The site considered here, on a DUF2007 domain-containing protein from Desulfobacca, poses a problem of mixed chemistry. Nonpolar side chains on its helices lie near a strand and among acidic and basic groups, so a binder must cover greasy surface while accommodating the polar atoms around it. The binder is a nanobody, modified in steps, each compared with the best design so far, called the reference. All structures and binding changes are computed from predicted interfaces rather than measured.

The target sequence is: MNLDDAIVLETFTNYIAAEMTAGLLESEGVEARVVTDDGGGMYPSLRLTLGVRLMVYREDEARAREILAAMAEVPETDEAS

The starting nanobody is: QVQLVESGGGLVQAGGSLRLSCTASGYKGPALYMAWYRQAPGKERELVAAIDIRGYTYYADSVKGRFTISRDNTKNTVSLQMDSLKPEDTAVYYCNAVLFISESGRIEDFWGQGTQVTVSS

Numbering is sequential along each chain, with no antibody scheme applied. At the outset, the binder's CDR1 and CDR2 loops and two framework residues cover the target's helical surface, including Ile16, Met20, Leu24 and Met71. CDR3 reaches from the target's helical Arg65, Leu68 and Ala69 to Glu10 and Phe12 on the strand.

The first step is Y27F, and its predicted consequence is preserved binding. Tyr27 in CDR1 only grazes the target's Ala72, and phenylalanine makes no persistent contact. The hydroxyl appears dispensable at this peripheral position, and the starting design remains the reference.

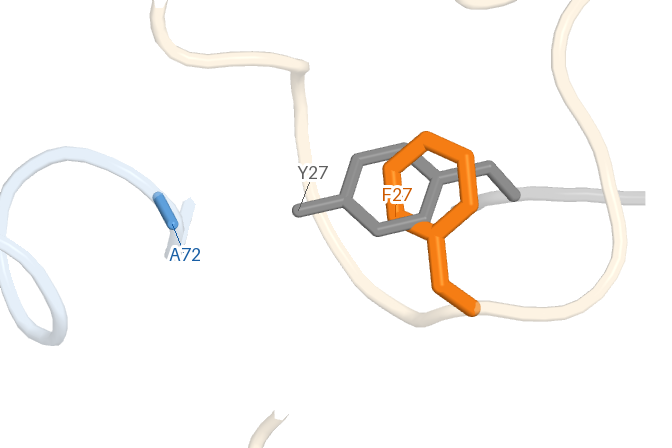
Y27F near the target's Ala72, with the old side chain in gray, the new one in orange and target residues in blue. Each close-up shows one of several predicted models, with close polar atoms joined by dashes; a bond that most other predictions lack is treated as absent in the text.

The R54P variant is predicted to bind less avidly than the reference. Arg54 in CDR2 hydrogen-bonds to the backbone of the target's Gly23 and lies against Leu24, whereas the proline variant cannot be placed reliably. Proline has no hydrogen-bond donor and restricts the loop backbone, either of which could explain the decline. Arginine stays.

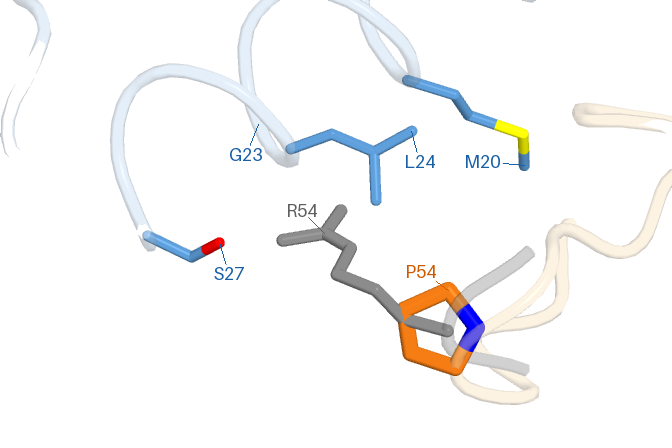
R54P with the target's Met20, Gly23, Leu24 and Ser27.

With K28S, predicted affinity is flat. Lys28 in CDR1 brushes the target's Val74, and serine finds no lasting partner. The binder's Ala50 also loses its packing against the target's Met20, at no evident cost. The substitution is not adopted.

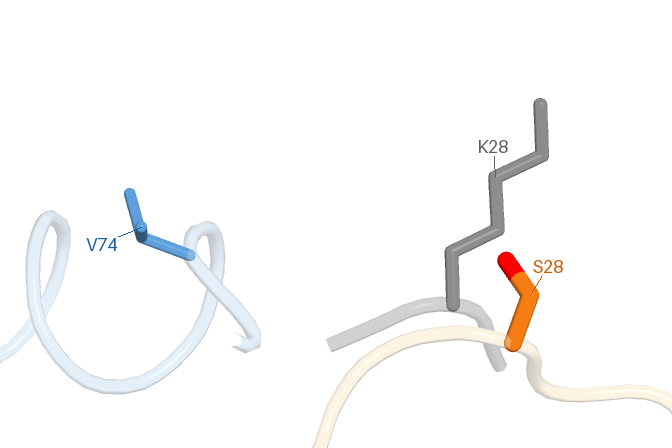
K28S beside the target's Val74.

The L32W+R54N change seems to hurt modelled binding. In the reference, Leu32 of CDR1 rests on the target's Met71 and Ala72, while Arg54 engages Gly23 and Leu24; the variant has no dependable binding geometry. Tryptophan may be too bulky for the leucine's space, and asparagine may be too short to replace arginine, but their effects cannot be separated. Both are dropped.

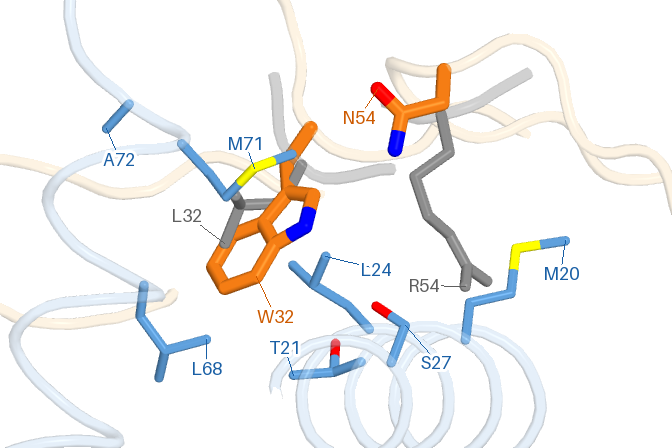
L32W+R54N with target residues including Leu24, Ser27, Met71 and Ala72.

After I53L+T57V+R106Y, the complex is expected to hold about as well as before. In CDR2, Leu53 covers the target's Leu24 and Met71 just as isoleucine does, and position 57 remains marginal to Met20. In CDR3, Arg106 gives up a salt bridge to the target's Glu10, and tyrosine instead lies against Glu10 and Arg65. That packing may offset the lost charge pair in this combination. The reference is unchanged.

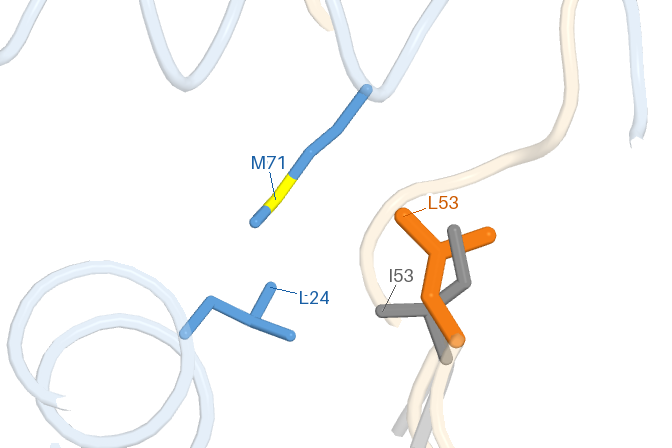
I53L against the target's Leu24 and Met71.

Y33E+F100W is classed by the prediction as affinity-enhancing. Tyr33 in CDR1 hydrogen-bonds to the target's Asn14 and covers Ile16, Ala17 and Met20. Glutamate keeps the Ala17 and Met20 contacts and turns to Thr21, packing against it and hydrogen-bonding to both its side chain and its backbone. In CDR3, tryptophan extends the footprint of Phe100 from the target's Leu68 and Ala69 to Arg65 and Ala72. A carboxylate suits a threonine hydroxyl, and a broad ring suits a surface of small alanines, so either substitution or both may contribute. The pair becomes the reference.

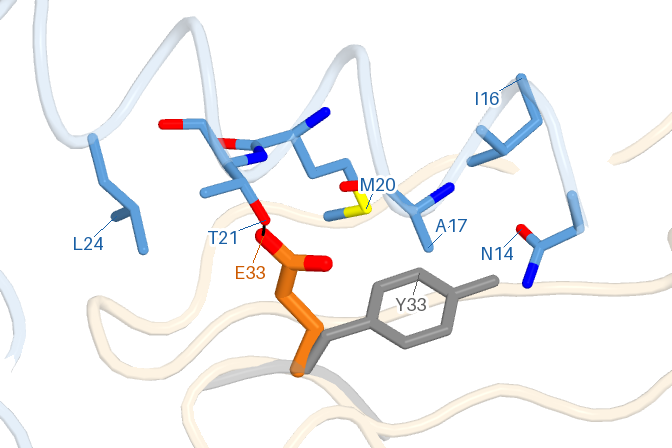
Y33E with target residues including Asn14, Ala17, Met20 and Thr21.

The computed consequence of D109E is strengthened binding. Asp109 in CDR3 scarcely reaches the target's loop residue Thr13, whereas glutamate forms a hydrogen bond with it. Since the charge is unchanged, the extra methylene probably helps by bringing the carboxylate within range. Glu109 is carried forward.

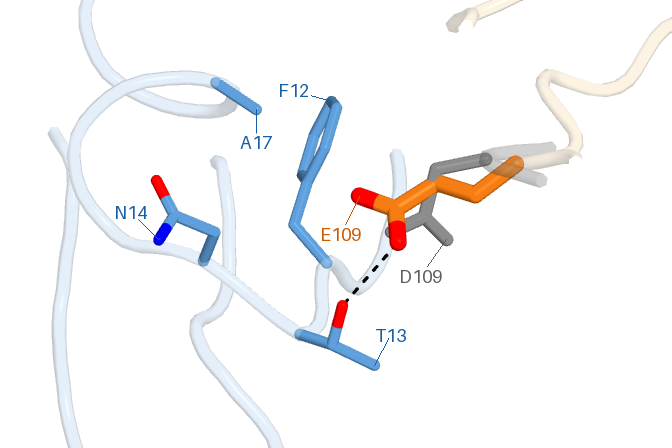
D109E near the target's Phe12, Thr13, Asn14 and Ala17.

The P30A variant is expected to bind less avidly than the reference. Alanine at this CDR1 position touches the target's Ala72 as proline does, but contacts shift elsewhere. The binder's Arg54 trades its hydrogen bond with the Gly23 backbone for one with Ser27. Its Tyr58 leaves the target's Ile16 and its Trp100 leaves Arg65, while Glu33 and Val98 gain packing on Thr21 and Phe12, respectively. Removing the rigid proline may let the binder settle differently, although these mixed changes do not clearly explain the loss. The reference keeps Pro30.

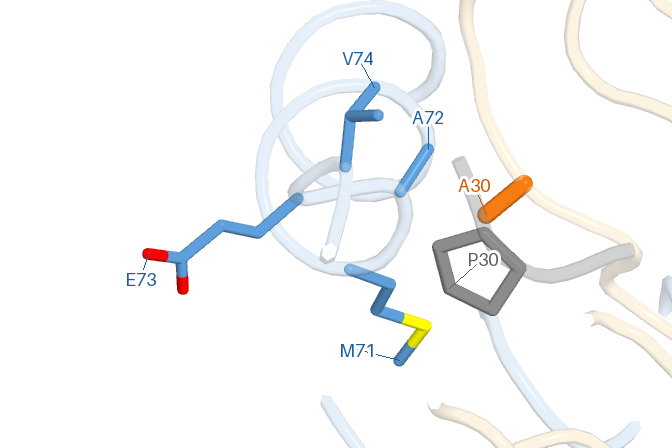
P30A beside the target's Met71, Ala72, Glu73 and Val74.

With R106Y alone, predicted affinity falls sharply. Arg106 lies against the target's Glu10 and forms a salt bridge with it, despite the like charge of the target's Arg65 nearby; with tyrosine, no convincing complex emerges. The same substitution was tolerated alongside I53L+T57V, before positions 33, 100 and 109 changed. The value of the arginine therefore seems to depend on its surroundings, and here it is retained.

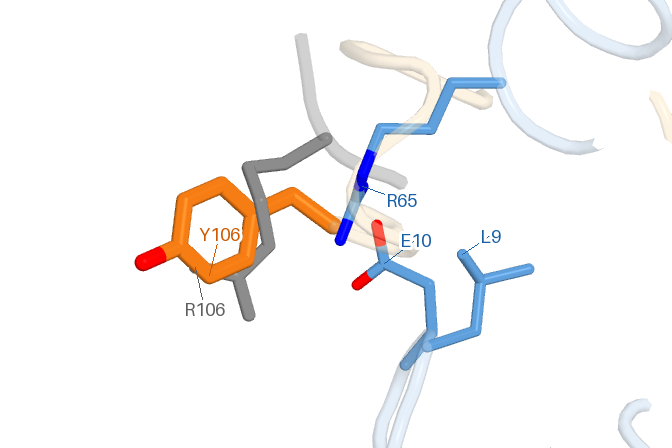
R106Y laid onto the earlier design's pose, with the target's Leu9, Glu10 and Arg65.

The G105R change seems to help modelled binding. Both glycine and arginine at this CDR3 position hydrogen-bond through their backbone to the target's Arg65, and the new side chain adds no contact. The contacts thus leave the gain unexplained, though replacing a flexible glycine might steady the loop. Arg105 enters the reference.

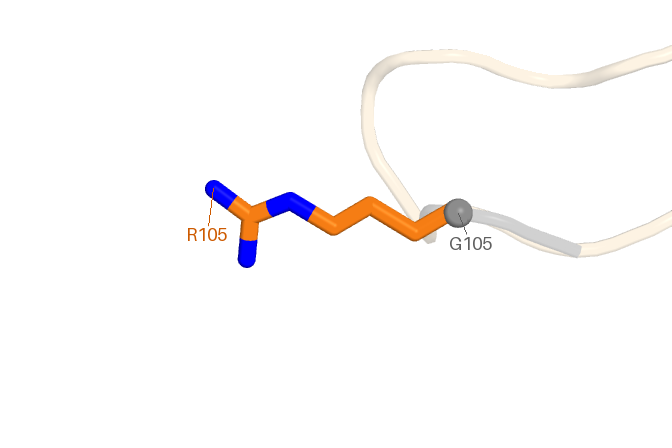
G105R, with no target residue close enough to be drawn.

Owing to P30A+V98L+S102P, the predicted complex strengthens. Ala30 now makes a backbone-to-backbone hydrogen bond with the target's Ala72, where proline only packs. In CDR3, Val98 has just a glancing contact with the target's Phe12 and Ala17, while the longer leucine sits against Phe12; neither serine nor proline at 102 makes steady contact. Elsewhere, the binder's Leu32 gains the target's Leu68, Arg105 packs along Arg65, and Ile107 leaves Phe12. Because P30A alone was unfavorable in an earlier reference, the gain plausibly depends on its companions or on Arg105, and no single substitution can be credited. All three are carried forward.

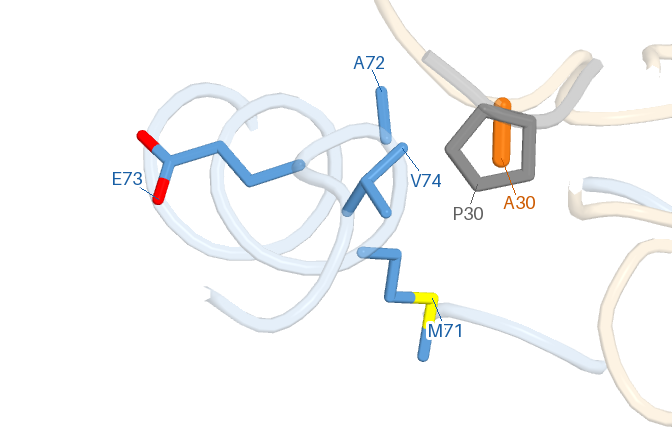
P30A with the target's Met71, Ala72, Glu73 and Val74.

R105W is classed as neutral for predicted affinity. Tryptophan preserves the backbone hydrogen bond and the packing with the target's Arg65, and adds contact with Glu66. Neither the added surface nor the removal of a positive charge appears to matter much, and Arg105 stays.

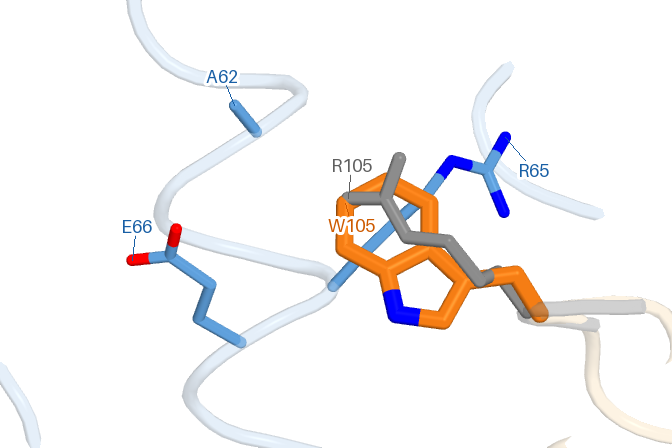
R105W beside the target's Ala62, Arg65 and Glu66.

The predicted consequence of W100D is greatly weakened binding. Trp100 spans the target's Arg65, Leu68, Ala69 and Ala72, and the aspartate variant has no trustworthy placement. A short carboxylate cannot cover this largely nonpolar patch and would be costly to bury there, which the nearby arginine apparently does not make up for. Tryptophan is kept.

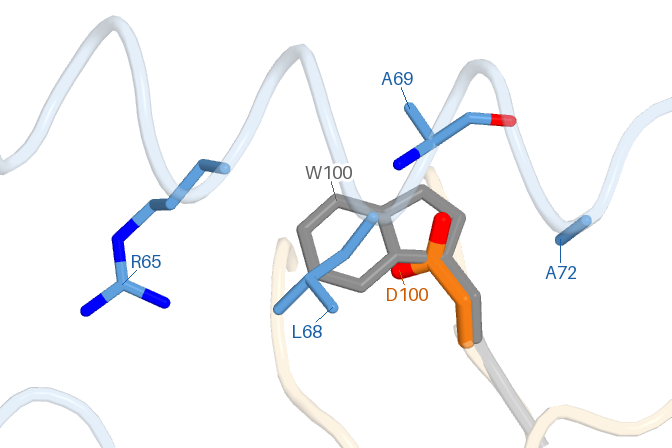
W100D laid onto the earlier design's pose, with the target's Arg65, Leu68, Ala69 and Ala72.

The G29L+R106E+I107F variant is expected to bind far less avidly than the reference. Gly29 in CDR1 only skims the target's Ala72 and Val74, but Arg106 pairs with Glu10, and Ile107 hydrogen-bonds to Glu10 through its backbone while touching Glu10 and Leu68. The variant's contacts cannot be assigned with confidence. Placing a glutamate opposite Glu10 is a plausible cause, although added bulk at 29 or 107 could also contribute. None is adopted.

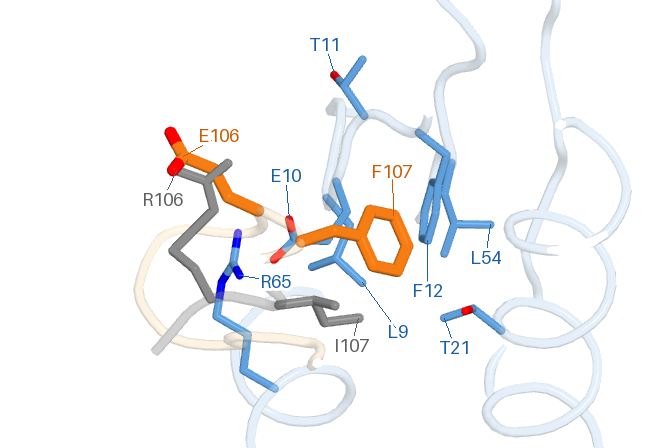
I107F and R106E laid onto the earlier design's pose, with target residues including Glu10, Phe12 and Arg65.

With R105S, computed affinity stays level. Serine loses the packing against the target's Arg65 but keeps the backbone hydrogen bond. Arginine, tryptophan and serine perform alike despite their different sizes and charges, which suggests that their advantage over glycine lies in backbone conformation. The reference stands.

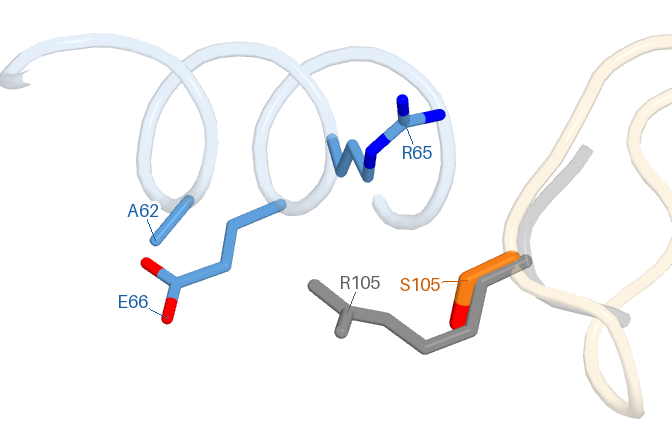
R105S near the target's Ala62, Arg65 and Glu66.

The I107S change seems to hurt predicted binding. Serine keeps the backbone hydrogen bond to the target's Glu10 and adds another through its side chain, but gives up isoleucine's packing on Glu10 and Leu68. Nonpolar coverage appears to be worth more here than an extra hydrogen bond, and Ile107 is retained.

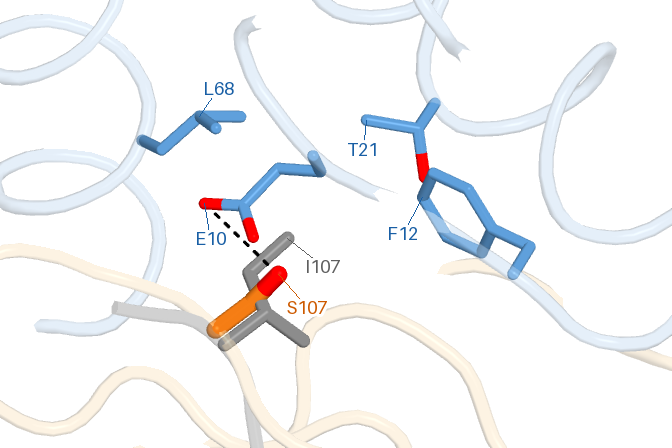
I107S with the target's Glu10, Phe12, Thr21 and Leu68.

The best design overall carries P30A+Y33E+V98L+F100W+S102P+G105R+D109E. Its interface is modelled with confidence, and it is predicted to bind far better than the starting nanobody.

Its sequence is: QVQLVESGGGLVQAGGSLRLSCTASGYKGAALEMAWYRQAPGKERELVAAIDIRGYTYYADSVKGRFTISRDNTKNTVSLQMDSLKPEDTAVYYCNALLWIPESRRIEEFWGQGTQVTVSS

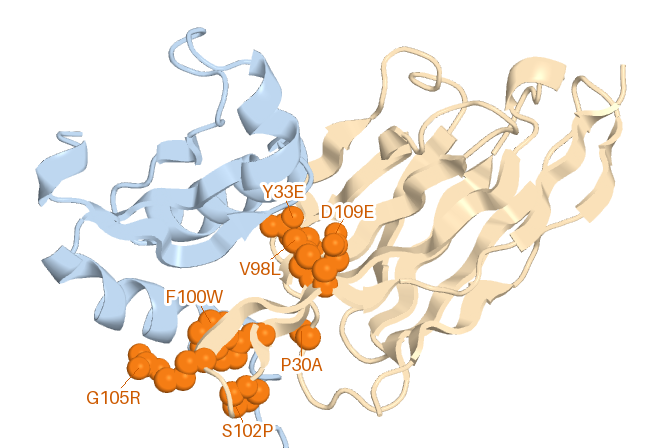
The final complex, with the target in pale blue, the binder in pale orange and side chains that differ from the start as orange spheres.

The predictions favor a binder that covers this target's nonpolar surface and meets the surrounding polar groups at the right reach. In CDR3, that means a large aromatic at 100 over the target's Leu68, Ala69 and Ala72, and aliphatic side chains at 98 and 107 against Phe12 and Leu68. The binder's Leu32 and Ile53 cover the target's Leu24 and its neighbors, while Tyr56, Tyr58 and Leu47, never varied, rest on Met20 and Ile16. The favored polar residues are Glu33 toward the target's Thr21, Arg54 toward the Gly23 backbone and Arg106 toward Glu10. Glutamate is preferred to aspartate at 109, although its bond to Thr13 is not among the final model's steady contacts. Position 105 accepts all three replacements for glycine, positions 27 and 28 tolerate the changes tried, and Ala30 is favored only in combination. The predictions argue against aspartate at 100, serine at 107 and proline at 54, and caution against giving up the positive charge that faces the target's Glu10.